A binder for this UspA domain-containing protein from Pseudomonas faced a chemically mixed surface, where acidic and basic side chains lay among aliphatic and aromatic ones across helices, strands and loops. The problem was to bury nonpolar area while repaying the cost of stripping water from nearby polar groups. All structures and binding outcomes described here were computed, and none was measured.

Target sequence: MQSLMLATDLSSAAEPALRRAAALARKYHCPWFILHVVEDETPQAGQQSAGHLERRMEMLARLAGRAPEIWIEHGDVVDQVMACARWAEVDLLVLGAGSLGGYLRDLPCEMLVVPHARNAKAA

Starting nanobody sequence: EVQLVESGGGLVQAGGSLRLSCAASGFTLSDYASYWYRQAPGKEREWVAAIYILGITIYADSVKGRFTISRDNSKNTVYLQMNSLKPEDTAVYYCNVFRFGRPRGGANYWGQGTQVTVSS

Computed backbone of the complex, before any changes:
């Protein structure tokens, strides 16, 4: 494995996917990056994501043993995830639970869908 | 001919300060995220700080509030300002520049490291 990508909405429900991606980056000693897509082009209410991102990134870098790269893109989530996965030529895309995986059928890499916290066993 | 060269390491007393530099050649540093890592004797290499293309900075808990990462694009150099140094900061410090991408935009470069020794 040469690299992996995590696509996330930065929500607390996405925590299991964040931790799984960090664990895989540590296991394979590989570069990794996080993609966040801002969907509707309008300003988001309560724009606090920068501070949350910094705190999450610091925790994830500790878990993975290497800091991820961060990409923030605008537009349609599916389009941006596909474009970034192709451009970066990642080996693995990690996602949080759900409906997005069904829309990524032409993905040029392996995909791992991680259930939300309610579906993950507490350690 | 891509190179990262760290400098600014040395011996300093606890409570002192050092400024590390990582000069890049053969590529434009501002197109990449830049990172500092360190490795103490007998320990695994650990991440210290990052500065992203957009200028966001993040730090390991052990250095937050004491260390500052910065970048000077005109000098093609990334810095680590280390204040309030402690003996546990003793390590070889490595500069890393990383970016995903193809075709020619991908990079994962490491410097040779610079020794920092903090005496009590």
């Amino acid at each position: 494995m040469q690299s992996l990508m995590l696509a996330t909405d930065l929500s607390s429900a996405a925590e299991p996917a964040l931790r799984r991606a960090a664990a895989l980056a540590r296991k394979y000693h590989c570069p990794w990056f996080i993609l966040h897509v801002v969907e509707d082009e309008t300003p988001q209410a309560g724009q606090q994501s920068a501070g949350h991102l910094e705190r999450r990134m610091e925790m994830l870098a500790r878990l993975a043993g290497r800091a991820p790269e961060i990409w923030i893109e605008h537009g349609d989530v599916v389009d941006q995830v596909m474009a970034c996965a192709r451009w970066a030529e990642v080996d693995l895309l990690v996602l949080g639970a759900g409906s997005l995986g069904g829309y990524l059928r032409d993905l040029p890499c392996e995909m791992l869908v991680v259930p939300h916290a309610r579906n993950a066993k507490a350690a | 001919e891509v190179q990262l060269v760290e400098s600014g390491g040395g011996l300093v007393q606890a409570g002192g300060s050092l400024r590390l530099s990582c000069a890049a050649s053969g590529f434009t540093l501002s197109d990449y995220a830049s990172y500092w890592y360190r490795q103490a004797p007998g320990k695994e290499r650990e991440w210290v700080a990052a500065i992203y293309i957009l200028g966001i900075t993040i730090y390991a808990d052990s250095v937050k509030g004491r260390f500052t990462i910065s970048r000077d694009n005109s000098k093609n150099t990334v810095y680590l300002q280390m204040n309030s140094l402690k003996p546990e900061d003793t390590a070889v410090y490595y500069c890393n520049v990383f970016r995903f991408g193809r075709p020619r935009g991908g990079a994962n470069y490491w410097g040779q490291g610079t020794q920092v020794t903090v005496s009590s």

Residues were numbered sequentially along each chain, not by an antibody scheme. Each round tested one nanobody mutation against the working design, the best obtained up to that point.

## Round 1: position 108

The first mutation was N to D at position 108, in CDR3 of a starting design that could not be placed reliably on the target. Its predicted effect on binding was favorable, and it entered the working design. D108 formed a salt bridge with target R66, suggesting that the added negative charge helped fix the nanobody's orientation.

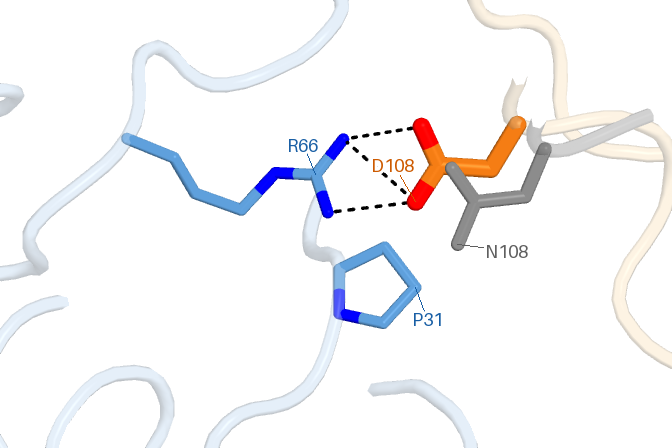
N to D at position 108 is shown near target P31 and R66, with the old side chain gray, the new one orange and target residues blue. Here and below, any dashes link polar atoms that lie close in one sampled model; some don't hold up in repeat predictions, and the text doesn't count them.

## Round 2: position 106

G to S at position 106 altered a CDR3 residue with no persistent target contact. Modeling suggested that the binder lost affinity, and glycine was kept. Serine also found no partner, while binder F100 lost its packing against target W71. The loop may have needed glycine's conformational freedom.

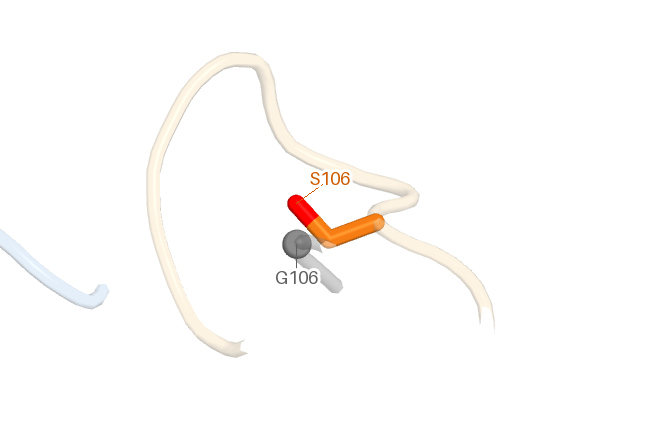
G to S at position 106 is shown, with no target residue near enough to draw.

## Round 3: position 35

Y to N at position 35 replaced a CDR1 tyrosine that lay against target A67 and hydrogen-bonded to the backbone of target P68. The variant was predicted to be a worse binder than the working design and was discarded. N35 only grazed A67, and binder A60 and D61 lost contact with target E58. Asparagine was probably too short to substitute for the ring and its hydroxyl.

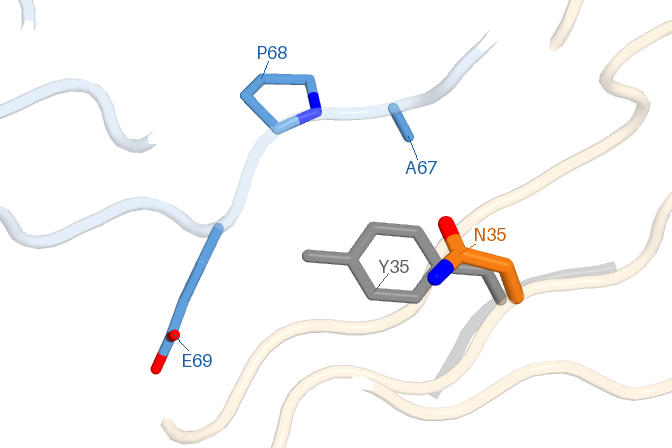
Y to N at position 35 is shown with target A67, P68 and E69.

## Round 4: position 108

D to A at position 108 removed the carboxylate paired with target R66. According to the prediction, this made the binder far worse at holding the target, so aspartate stayed. No reliable binding arrangement remained, consistent with the salt bridge serving as an anchor.

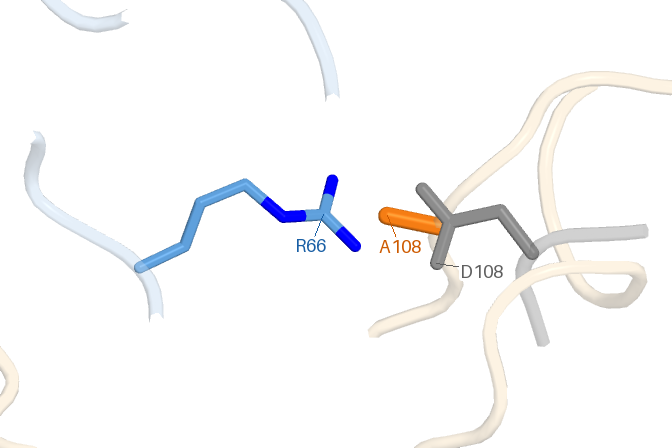
D to A at position 108 is shown with target R66, the variant overlaid on the earlier pose.

## Round 5: position 56

I to F at position 56 changed a CDR2 residue resting on target A50. The computed effect on binding was favorable, and the mutation was carried forward. F56 rested on the same alanine. Its larger ring may have covered more nonpolar surface, but no new partner explained the gain.

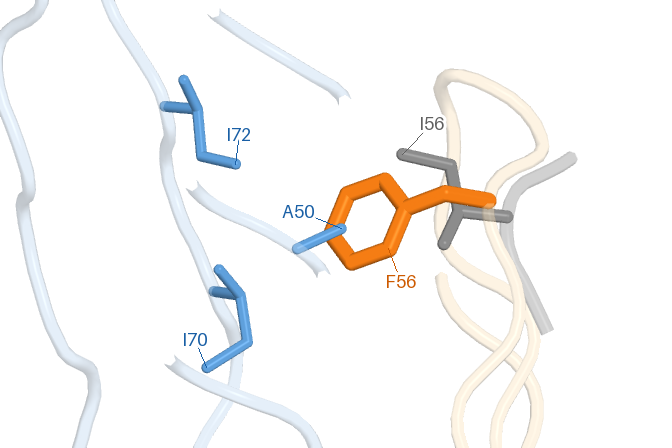
I to F at position 56 is shown with target A50, I70 and I72.

## Round 6: position 102

R to G at position 102 removed a CDR3 side chain that formed a salt bridge with target E89. Modeling indicated a loss of affinity, and arginine was retained. G102 made a backbone-to-backbone hydrogen bond with target W87, but binder A60 lost its packing on target E58, and binder K64 its salt bridge with target E54. The new bond apparently could not offset these losses.

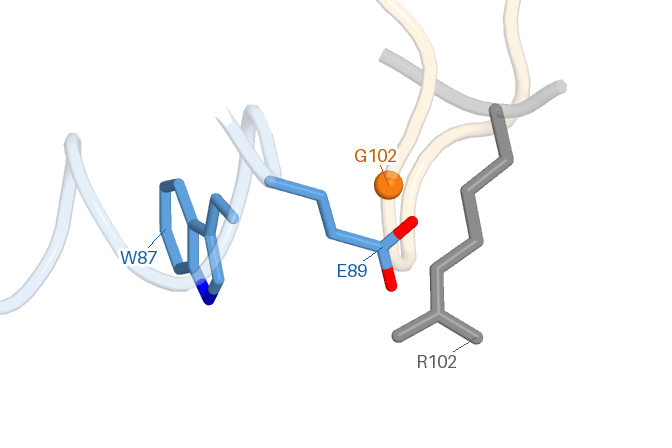
R to G at position 102 is shown with target W87 and E89.

## Round 7: position 56

F to L at position 56 exchanged the ring lying on target A50 for an aliphatic group. The variant was predicted to bind about as well as the working design, which kept phenylalanine. L56 had no lasting target contact, so A50 packing seemed dispensable and an unlikely explanation for phenylalanine's advantage over isoleucine.

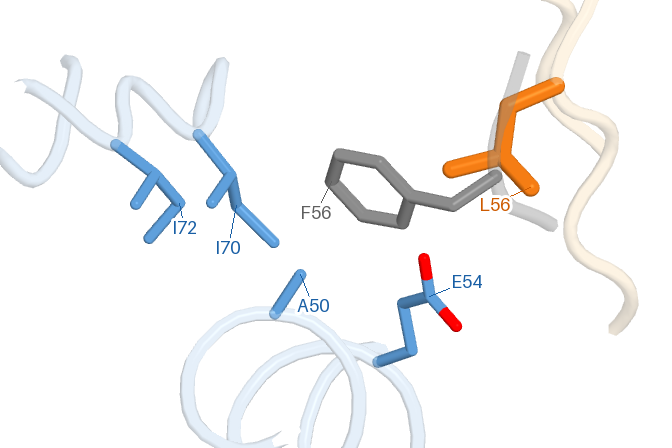
F to L at position 56 is shown with target A50, E54, I70 and I72.

## Round 8: position 57

T to I at position 57 changed a CDR2 residue that did not consistently reach the target. The prediction was that the binder became better at holding the target, and isoleucine joined the working design. I57 also lacked a stable partner, leaving the improvement unexplained by contacts.

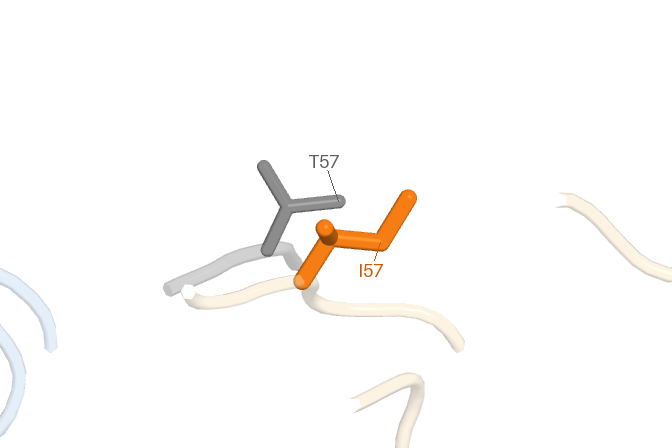
T to I at position 57 is shown, with no target residue in range.

## Round 9: position 108

D to T at position 108 put a hydroxyl-bearing side chain in place of the acid paired with target R66. The predicted effect on binding was strongly unfavorable, and the mutation was rejected. The nanobody could no longer be positioned with confidence. As with the original asparagine, polarity without charge appeared insufficient.

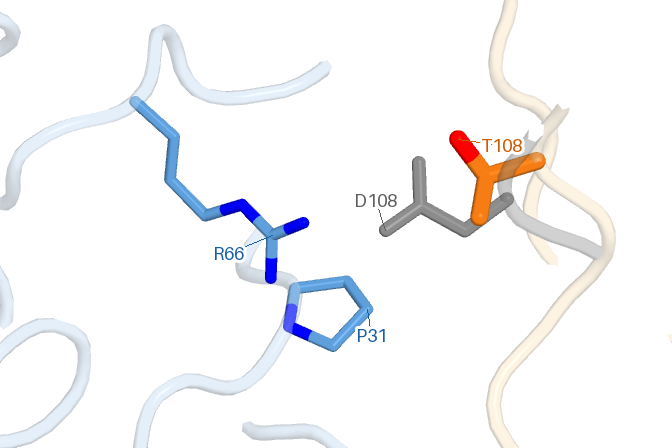
D to T at position 108 is shown with target P31 and R66.

## Round 10: position 52

Y to Q at position 52 replaced a CDR2 tyrosine that packed against target E69 and I70 and hydrogen-bonded to the target P68 backbone. Modeling suggested a gain in affinity, and the mutation was adopted. Q52 hydrogen-bonded to the backbones of both P68 and I70 while still lying against E69.

The network around target E69 also shifted. Binder Y35 switched its hydrogen bond from P68 to E69, binder I53 gained packing and a backbone hydrogen bond there, and binder F100 lost its own backbone bond to it. A flexible amide, able to donate and accept hydrogen bonds, plausibly suited this exposed backbone better than a bulky ring.

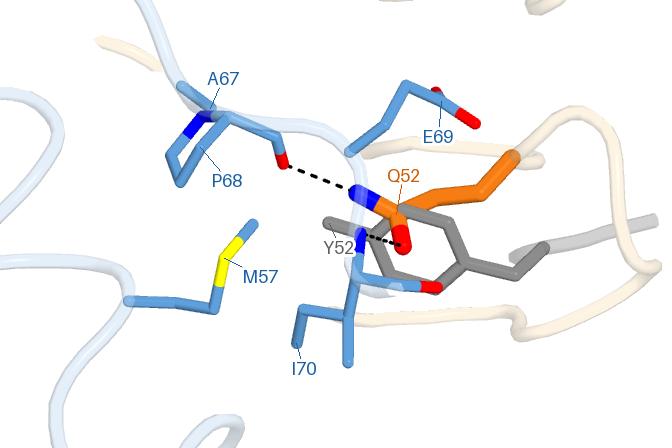
Y to Q at position 52 is shown with target M57, A67, P68, E69 and I70.

## Round 11: position 35

Y to A at position 35 truncated the tyrosine that now packed on target A67 and hydrogen-bonded to target E69. The variant was predicted to be a far worse binder than the working design, and tyrosine stayed. A35 maintained no target contact. Together with the asparagine result, this implied a need for tyrosine's bulk and reach.

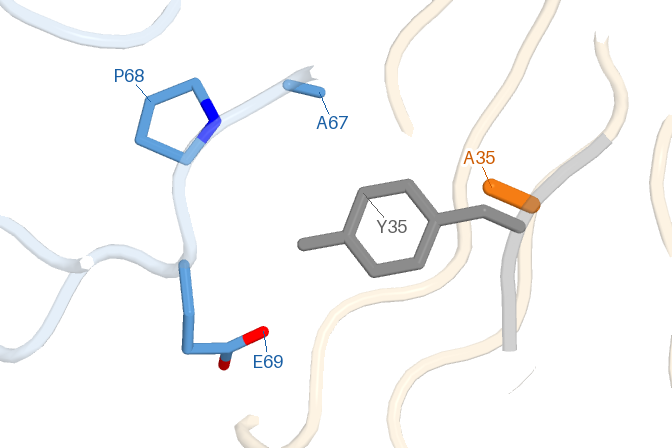
Y to A at position 35 is shown with target A67, P68 and E69.

## Round 12: position 104

R to G at position 104 removed a CDR3 side chain that only brushed target Q2 and E89. By prediction, the binder was no better or worse at holding the target, and the working design stood. G104 made no consistent contact, and binder F56 left target A50. Unlike binder R102, this arginine seemed peripheral.

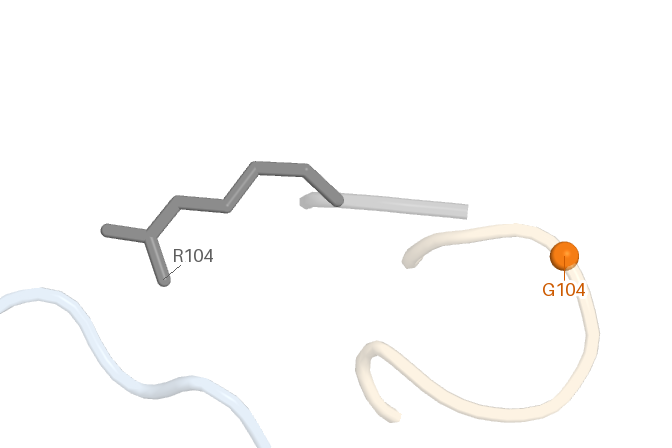
R to G at position 104 is shown with the old binder overlaid on the new pose and no target residue in range.

## Round 13: position 108

D to R at position 108 reversed the charge of a residue that now packed on target P31 besides pairing with target R66. The computed effect on binding was strongly unfavorable, so aspartate remained. No dependable pose emerged, probably because the salt bridge was lost and two positive charges would have faced each other.

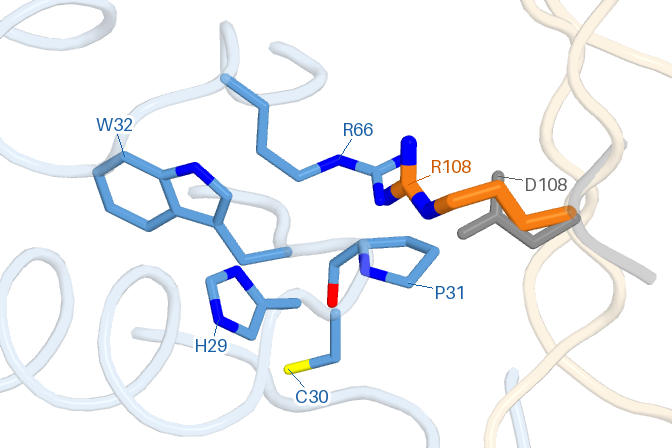
D to R at position 108 is shown with target H29, C30, P31, W32 and R66, the variant overlaid on the earlier pose.

## Round 14: position 98

F to K at position 98 replaced a CDR3 ring packed against target P31 and E69. Modeling suggested a large loss of affinity, and phenylalanine was kept. The variant had no well-defined placement on the target. Although E69 offered an opposite charge, lysine likely sacrificed ring packing and brought a positive group near target R66.

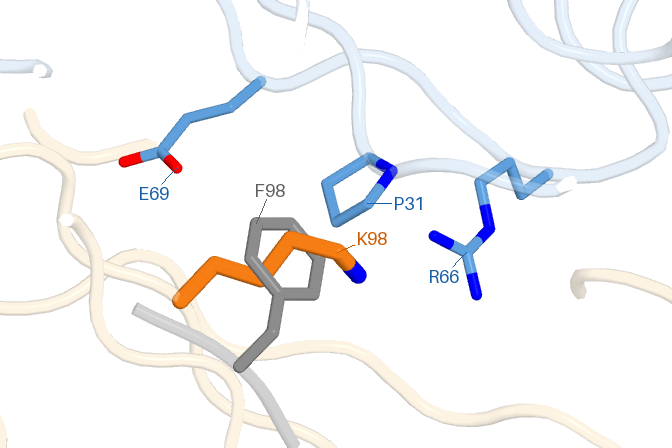
F to K at position 98 is shown with target P31, R66 and E69.

## Round 15: position 57

I to L at position 57 altered a residue now in marginal contact with target E54. The variant was predicted to bind about as well as the working design and was not adopted. L57 had no regular partner, binder F56 lost its packing on target A50 and I70, and binder R102 lost its salt bridge with target E89. That bridge was therefore probably not the whole explanation for round 6.

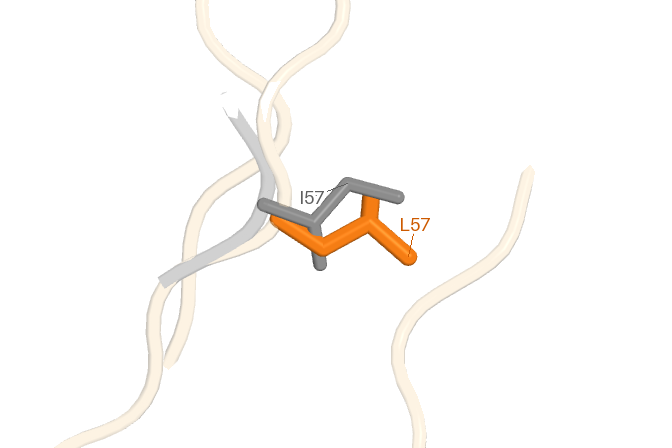
I to L at position 57 is shown, with no target residue close enough to include.

## Round 16: position 54

L to D at position 54 placed an acid where a CDR2 leucine had rested on target W71. The prediction left the binder's hold on the target essentially unchanged, and leucine remained. D54 did not engage the target, binder F56 left target A50 and I70, and binder Y35 regained its bond to the target P68 backbone. The position may have been exposed enough to keep a charge solvated.

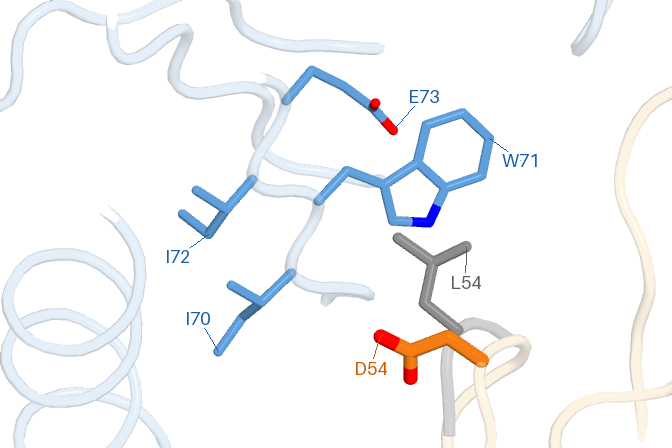
L to D at position 54 is shown with target I70, W71, I72 and E73.

## Round 17: position 108

D to K at position 108 substituted a flexible base for the acid contacting target P31 and R66. The predicted effect on binding was strongly unfavorable, and the variant was set aside. K108 formed no lasting target contact. Neutral and basic replacements alike had now fared badly, pointing to the negative charge as the requirement.

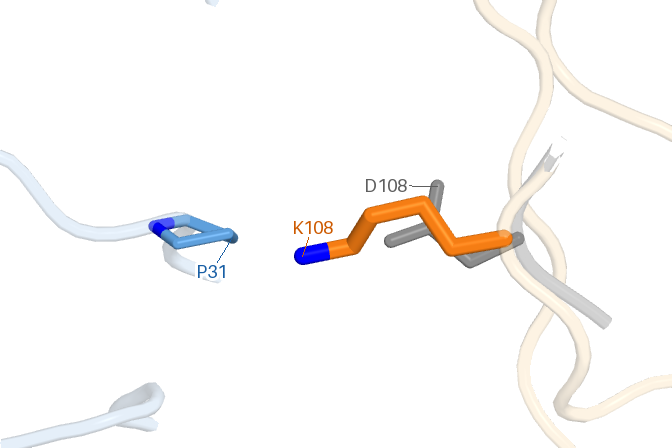
D to K at position 108 is shown with target P31, the old binder overlaid on the new pose.

## Round 18: position 105

G to S at position 105 changed a CDR3 residue that skimmed target Q2. Modeling suggested that the binder retained its affinity, and the working design was left as it was. S105 skimmed Q2 as well, while binder F56 lost contact with target A50 and I70. This position apparently had more room for a side chain than position 106.

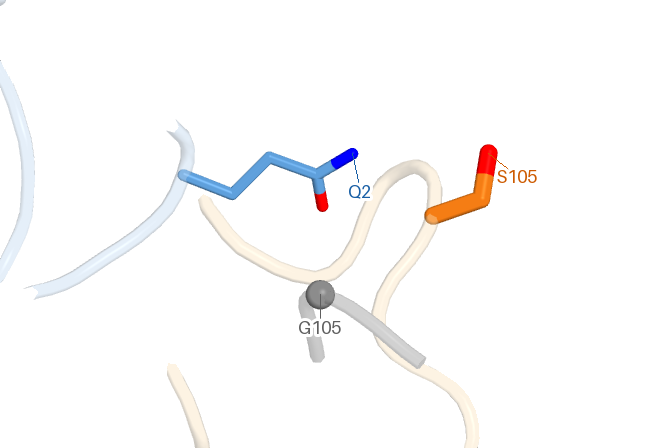
G to S at position 105 is shown with target Q2, the old binder overlaid on the new pose.

## The resulting design and the site's preferences

The best design carried Y to Q at position 52, I to F at position 56, T to I at position 57 and N to D at position 108. It was predicted to bind far better than the starting nanobody, through a confidently modeled interface.

Final sequence: EVQLVESGGGLVQAGGSLRLSCAASGFTLSDYASYWYRQAPGKEREWVAAIQILGFIIYADSVKGRFTISRDNSKNTVYLQMNSLKPEDTAVYYCNVFRFGRPRGGADYWGQGTQVTVSS

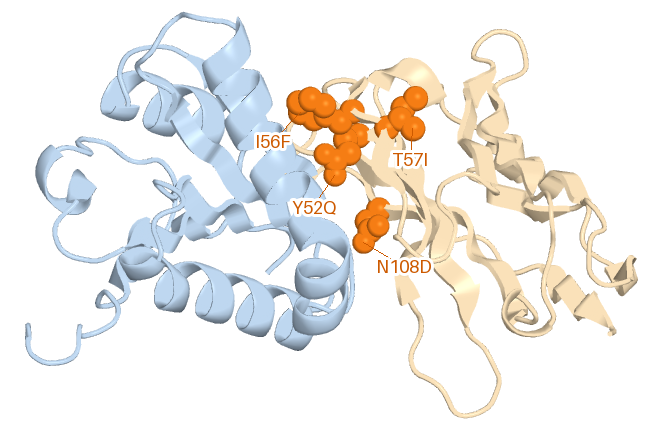
The final complex is shown with the target pale blue, the binder pale orange and the side chains differing from the start as orange spheres.

Several unmutated binder residues also lay in the modeled interface, although their contributions were not tested. F100 packed among target P31, W32, F33 and W71, among others, and framework W47 lay against target M57, E58, A61 and A67. Binder Y37 and N96 contacted target R66, and binder E44 paired with target R26.

The predictions favored, above all, an acid at binder position 108 facing target R66, with aspartate the only one tried. They also favored aromatic bulk at position 35 against target A67 and at position 98 against target P31, and a glutamine amide at position 52 for the backbone of target P68 and I70. Arginine at 102 and glycine at 106 were worth keeping. Positions 56 and 57 preferred phenylalanine and isoleucine, with leucine comparable at either, while 54, 104 and 105 tolerated the changes tested. The changes to avoid were a neutral or basic residue at 108, lysine at 98 and a small side chain at 35.